# Nanobody edits against a DjlA N-terminal domain-containing protein

The target was the co-chaperone DjlA N-terminal domain-containing protein of a Verrucomicrobiota bacterium.

Target sequence: MNISNLSEPQRQALLDLLVLGMYSDSKLTLAEDASVQSVLDTFKLESDYERDKYLDASVARVREQAQTADAARAYAVTLAKRFASAEHKRAVYDTLERVLASDDGVSARERGLLSVVKEVFRI

Starting nanobody, numbered sequentially like the target: QVQLVETGGGLVQPGGSLRLSCTASGFTVEGKWMTWYRQAPGKQRELVAVILGDSSRTNYTDSVRGRFTISRDNTKNMVYLQMNSLKPEDTAVYYCNVAFRRSWGQGTQVTVSS

Predicted starting complex, target first:
Amino acid sequence: MNISNLSEPQRQALLDLLVLGMYSDSKLTLAEDASVQSVLDTFKLESDYERDKYLDASVARVREQAQTADAARAYAVTLAKRFASAEHKRAVYDTLERVLASDDGVSARERGLLSVVKEVFRI
Amino acid sequence: QVQLVETGGGLVQPGGSLRLSCTASGFTVEGKWMTWYRQAPGKQRELVAVILGDSSRTNYTDSVRGRFTISRDNTKNMVYLQMNSLKPEDTAVYYCNVAFRRSWGQGTQVTVSS
């Protein structure tokens, strides 16, 4: 599925969901790092500087919105609700699953996040 | 205005140790996933170590696990990489960054040679 046609608010929501999952995880793997890099590349930002600013803004939003486990879950629901079409929901979920569950180190927090998104998407 | 400066590299014999430092300005390292990458001549840049934002938990690529230690000093806004039992294959330019960023500094050269 192709995520290159997401709107700007939807791209921000996708990135925030990834950051939310990654920052709650107790481990980063080389596969996860490469996968997040690939997702950011699809956003086709004008420079590495603009790309870093885009990422920094996402990290800031997630830190502000997800200070507790309950807040993180609520934020994930809010973000997931920004996707409406079945095509976008499938593409976004497949992307999250690929990045967050890319190895045998899937944490309970990552699994919980994927479950919340799957529930909101009704897929 | 965001800047990361790596220092502490040098020439060392196999089995030796070095401590790399990463000084951040324009942002705080606290709460962020901070990383060390390295790039050997003719190779792609590779992730070496990461320290998570919430509790100083760490992960390492297999080739350095048990030999390298990443750490953070939030009061000085610095990140470190302690490198012990150095091997010739550790020879590379070492870069620190916030995870997933592509805005790289100059890095610091580590050369392990007899």

No binder was made or assayed; all structures and binding effects are computed predictions.

## Mutant 1: R102Y

In the R102Y variant, the predicted interaction with the target was weakened. Arg102, in the binder's CDR3, had formed a salt bridge with target Asp41 and hydrogen bonds with Gln37 and Asp52. Losing its charge may have been costly, but the mutant could not be placed reliably, leaving the explanation uncertain.

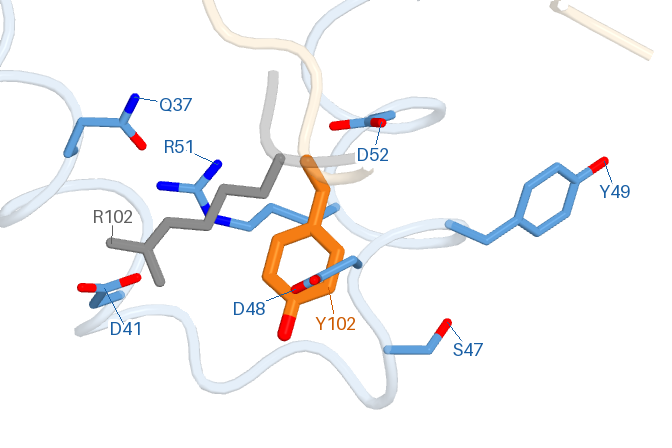
R102Y superimposed on the parent's pose near target Gln37, Asp41 and Asp52, with the old side chain gray, the new one orange and target residues blue. Each close-up shows one of several predicted models, with close polar atoms joined by dashes; only those that persist from model to model count as bonds in the text.

## Mutant 2: V50L

V50L greatly improved predicted binding and became the parent sequence. In CDR2, valine had rested against target Leu28, while the longer leucine also reached Lys27. Binder Arg57 gained contact with target Tyr23. Fuller packing probably outweighed the hydrogen bonds that CDR3 lost to target Gln37 and Asp52.

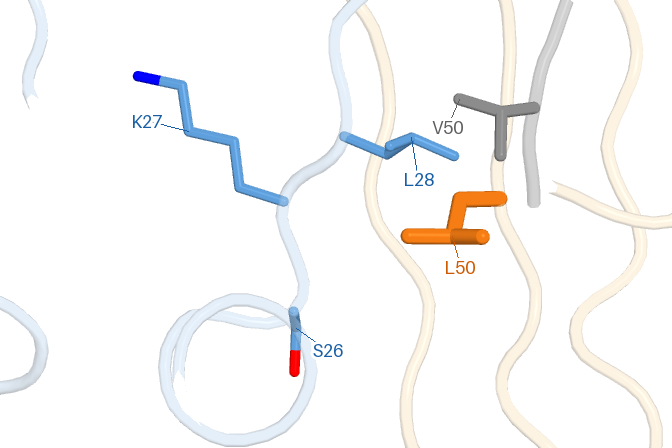
V50L beside target Ser26, Lys27 and Leu28.

## Mutant 3: G31S/R102Y

As a variant of the parent sequence, G31S/R102Y was predicted to be a much weaker binder. In CDR1, glycine had grazed target Val59 and Arg63, and serine grazed only Arg63. Binder Tyr102 still lay against target Arg51 but lacked arginine's salt bridges to Asp41 and Asp48. Given the earlier R102Y result, charge loss probably contributed, although G31S was never examined alone.

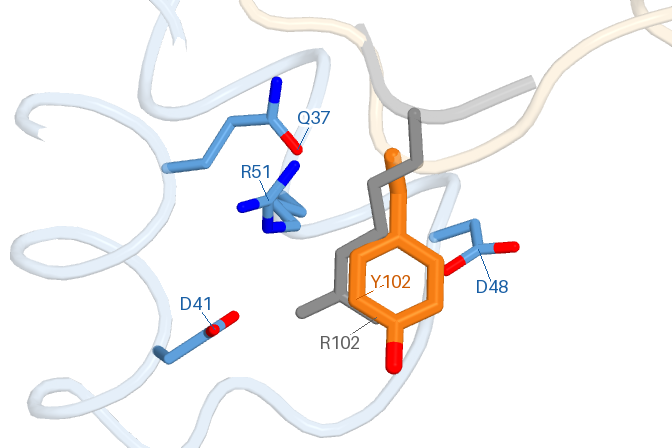
R102Y among target Gln37, Asp41, Asp48 and Arg51.

## Mutant 4: F100Y

With F100Y, the modelled interaction was greatly weakened. Phe100 of CDR3 had nestled among target Met22, Leu28, Asp33, Val36 and Leu55. Tyrosine lost Leu28, and a backbone hydrogen bond shifted from target Arg51 to Gln37. This largely nonpolar pocket apparently accommodated the added hydroxyl poorly.

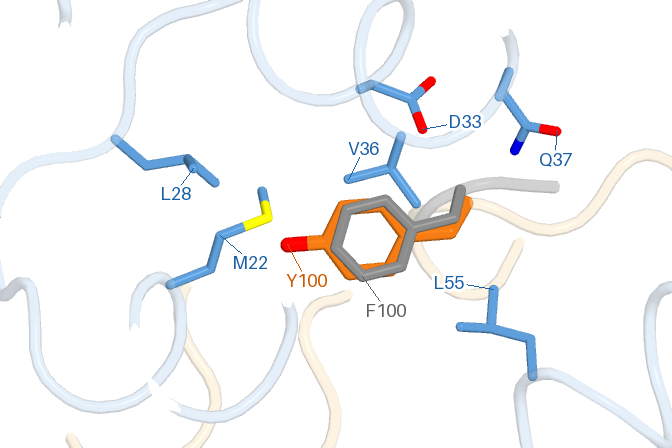
F100Y with target Met22, Leu28, Val36 and Leu55.

## Mutant 5: G53S

G53S improved predicted binding and joined V50L in the parent sequence. This CDR2 glycine had made no stable contact, whereas serine hydrogen-bonded through its backbone to target Arg63. Serine may have favored a suitable loop conformation, offsetting the lost hydrogen bond between binder Tyr37 and target Asp33.

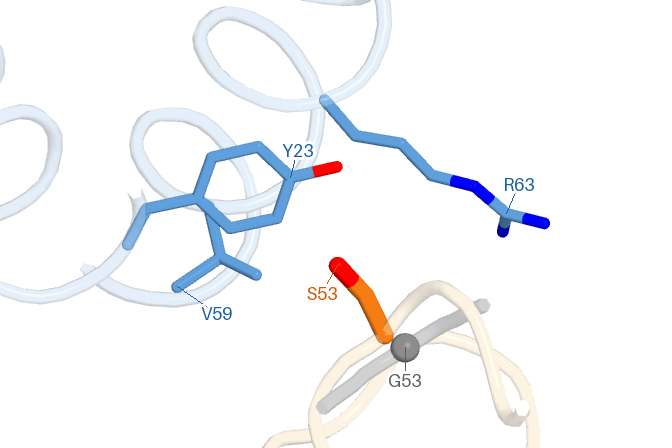
G53S near target Tyr23, Val59 and Arg63.

## Mutant 6: L52F

The L52F mutant was predicted to bind about as well as the parent sequence and was not retained. The CDR2 phenylalanine kept leucine's contacts with target Tyr23 and Ser26 and added Lys27, while binder Tyr37 regained its hydrogen bond to target Asp33. Binder Leu50, however, lost Lys27, suggesting that the ring had merely taken over its neighbor's contact.

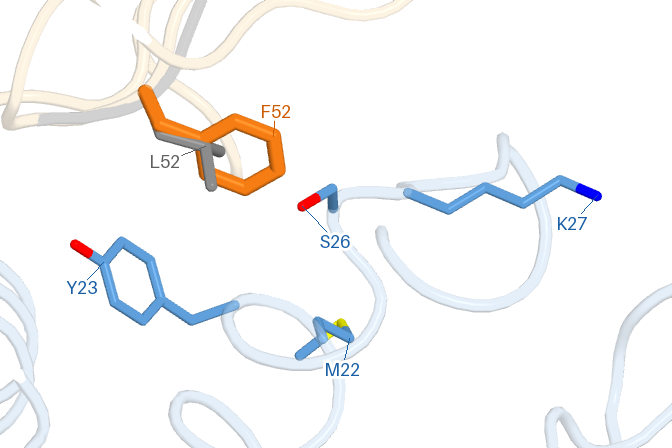
L52F against target Tyr23, Ser26 and Lys27.

## Mutant 7: E30S

In the E30S variant, the computed interaction was preserved, and the parent sequence stood. Neither glutamate nor serine at this CDR1 position engaged the target consistently, which probably explains why removing the charge mattered little.

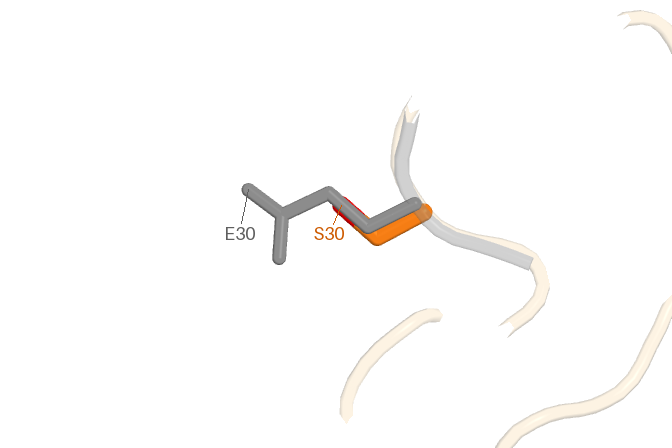
E30S, with no target residue close enough to be drawn.

## Mutant 8: F100L

F100L sharply weakened predicted binding. Leucine retained phenylalanine's packing with target Leu28, Asp33, Val36 and Leu55 but missed Met22, and its backbone bonded to Gln37 instead of Asp33 and Arg51. The salt bridge from binder Lys32 to target Asp56 also disappeared. Hydrophobicity alone seemed insufficient without the ring's size and shape.

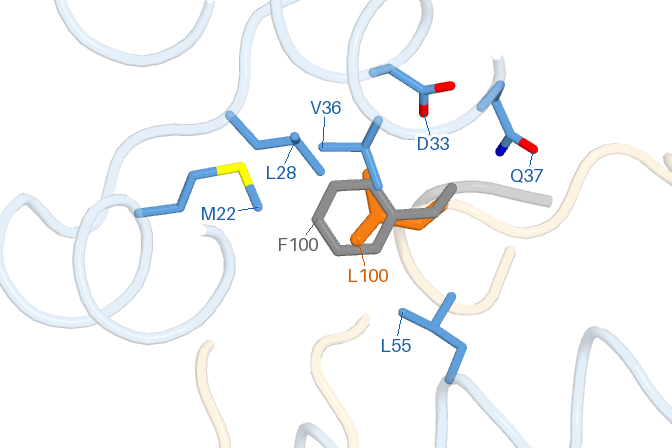
F100L among target Met22, Leu28, Val36 and Leu55.

## Mutant 9: F100Y

Applied to the parent sequence now carrying G53S, F100Y again gave a much weaker predicted binder. Tyrosine contacted target Met22, Val36 and Leu55 but lost Leu28 and Asp33, and its backbone bonded only to Gln37. The repetition supported the inference that this pocket disfavored a hydroxyl.

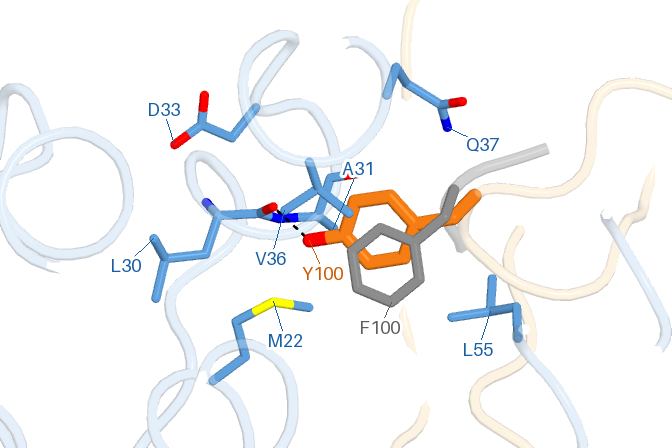
F100Y near target Met22, Val36, Gln37 and Leu55.

## Mutant 10: R101L

With R101L, the predicted interaction was essentially preserved, and the edit was not adopted. The CDR3 arginine had formed salt bridges with target Asp52 and Asp56, whereas leucine only brushed the surface. Compensation may have come from binder Lys32, which gained a salt bridge to target Asp52, and from new CDR2 contacts with target Tyr23 and Arg63.

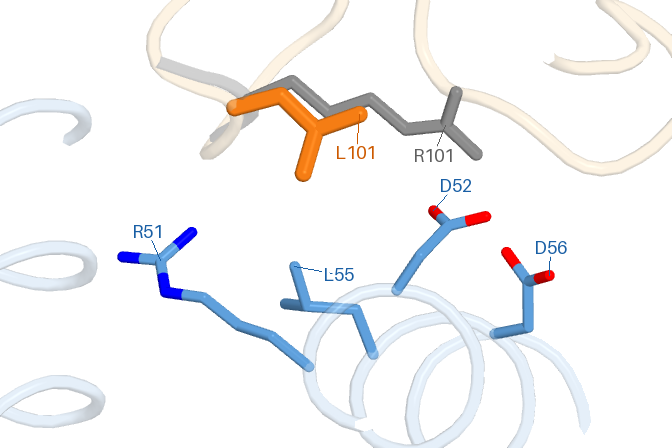
R101L near target Arg51, Asp52, Leu55 and Asp56.

## Mutant 11: W33F

W33F greatly weakened modelled binding. The CDR1 tryptophan had spanned target Val19, Met22, Tyr23 and Val59. Phenylalanine kept Met22 and Tyr23 and gained Leu28, but lost Val19 and Val59, while binder Lys32 disengaged from target Asp56. The smaller ring probably covered too little of this hydrophobic surface, a deficit that new hydrogen bonds to target Tyr23 and Asp52 did not repair.

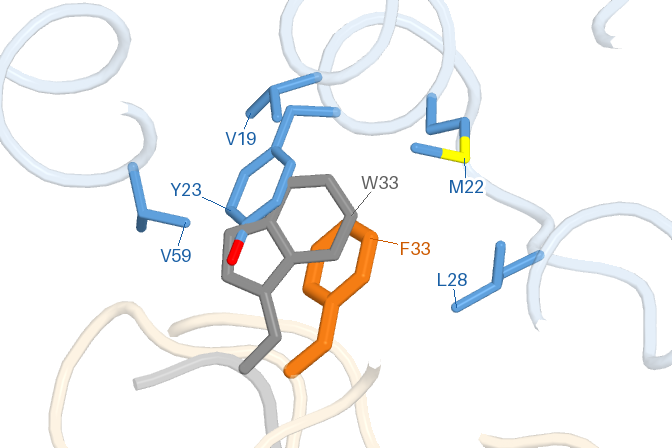
W33F with target Val19, Met22, Tyr23 and Val59.

## Mutant 12: L50V/L52F

As a variant of the parent sequence, L50V/L52F was a stronger predicted binder, and both edits were carried forward. The restored Val50 kept target Leu28 but released Lys27, which binder Phe52 covered along with Tyr23 and Ser26. In the framework, Tyr37 recovered its hydrogen bond to target Asp33, and Leu47 met target Leu28. Because L52F alone had been neutral, the ring appeared to benefit from a smaller neighbor at position 50.

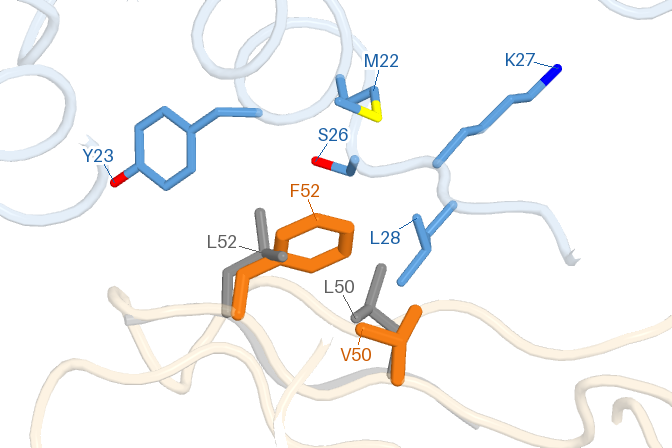
L50V/L52F beside target Tyr23, Ser26, Lys27 and Leu28.

## Mutant 13: S53H

In the S53H variant, the predicted interaction was greatly weakened. In this parent sequence, binder Ser53 only skimmed target Tyr23, Val59 and Arg63. Histidine pressed against Tyr23 and Arg63, while binder Lys32 lost its packing with target Asp56. The added bulk may have disturbed the surrounding fit, although the contacts alone did not explain so large a decline.

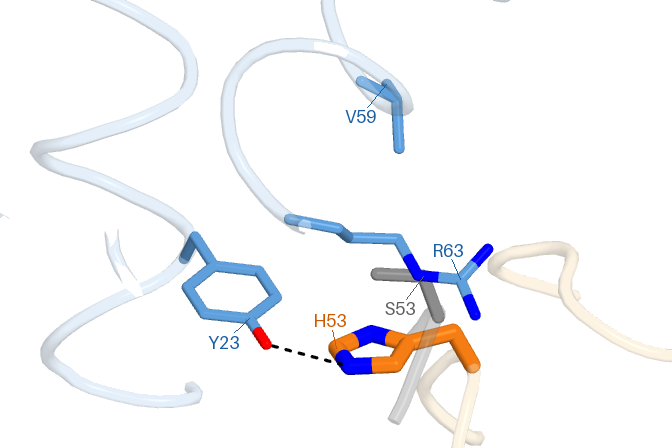
S53H near target Tyr23, Val59 and Arg63.

## Mutant 14: D54R

D54R strongly reduced predicted binding. The CDR2 aspartate had rested against target Tyr23, whereas arginine hydrogen-bonded to Tyr23 and the backbone of Gln67. These contacts did not account for the loss. One possibility was that reversing the charge was unfavorable in a loop that passed near target Arg63.

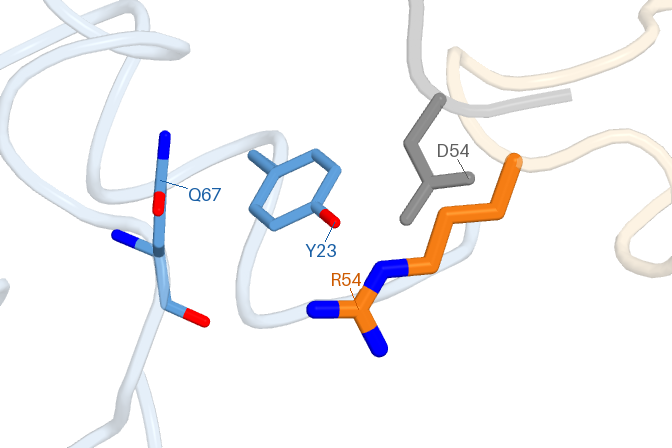
D54R with target Tyr23 and Gln67.

## Mutant 15: R57F/F100N

The R57F/F100N mutant was predicted to be a far weaker binder than the parent sequence, and its position on the target was uncertain. Arg57 of CDR2 had lain against target Tyr23 and hydrogen-bonded to its backbone, a bond that a phenyl ring cannot supply. Small, polar asparagine also seemed ill suited to the pocket that binder Phe100 had filled. The effects of the two edits could not be separated.

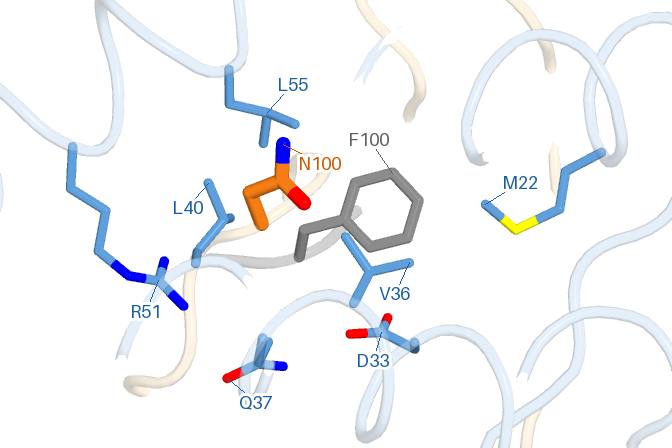
F100N superimposed on the parent's pose near target Met22, Val36 and Leu55.

## Mutant 16: A99F

With A99F, the computed interaction was severely weakened. The CDR3 alanine had lightly touched target Leu28, Asp33 and Leu55. Phenylalanine packed against Met22, Leu28 and Asp33, all partners of binder Phe100, whose backbone hydrogen bond moved from target Asp33 to Gln37. The adjacent rings probably competed for one pocket.

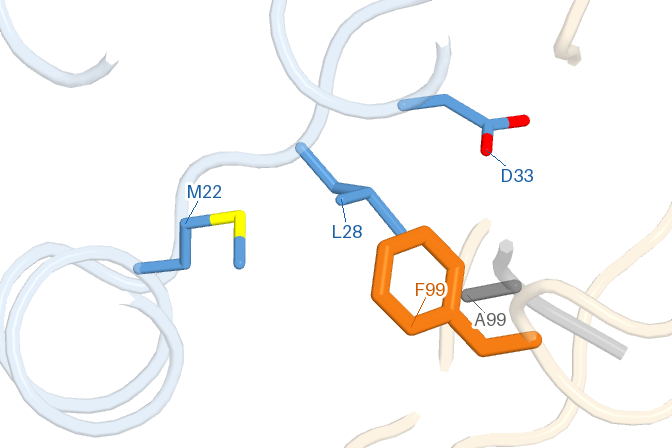
A99F against target Met22, Leu28 and Asp33.

## The final design and the target's preferences

The best design came from mutant 12 and differed from the starting nanobody by L52F/G53S. It had a confidently modelled interface and far stronger predicted binding than the start.

Final sequence: QVQLVETGGGLVQPGGSLRLSCTASGFTVEGKWMTWYRQAPGKQRELVAVIFSDSSRTNYTDSVRGRFTISRDNTKNMVYLQMNSLKPEDTAVYYCNVAFRRSWGQGTQVTVSS

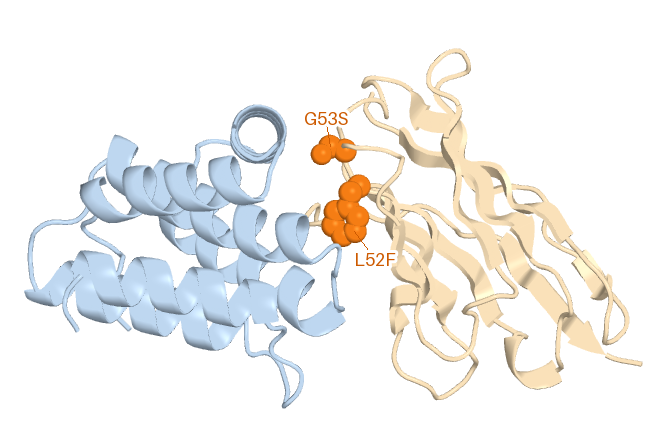
The final complex, with the target pale blue, the binder pale orange and the L52F/G53S side chains as orange spheres.

The predictions favored an interface carried by two binder aromatics: Phe100 among target Met22, Leu28, Val36 and Leu55, and Trp33 across target Val19, Met22, Tyr23 and Val59. Along the target's Ser26–Leu28 loop, they favored matched side-chain sizes, with binder Val50 beside Phe52, followed by a small serine at 53.

Among charged binder residues, the predictions favored keeping Arg102 opposite target Asp41 and Asp48, and Asp54 beside target Tyr23. Binder Arg57 also contacted that tyrosine but was never edited alone, while Glu30 and Arg101 tolerated the replacements tried. The predictions argued against a smaller or more polar side chain at binder position 100, a smaller ring at 33, bulk at 53 or 99, arginine at 54 and tyrosine at 102.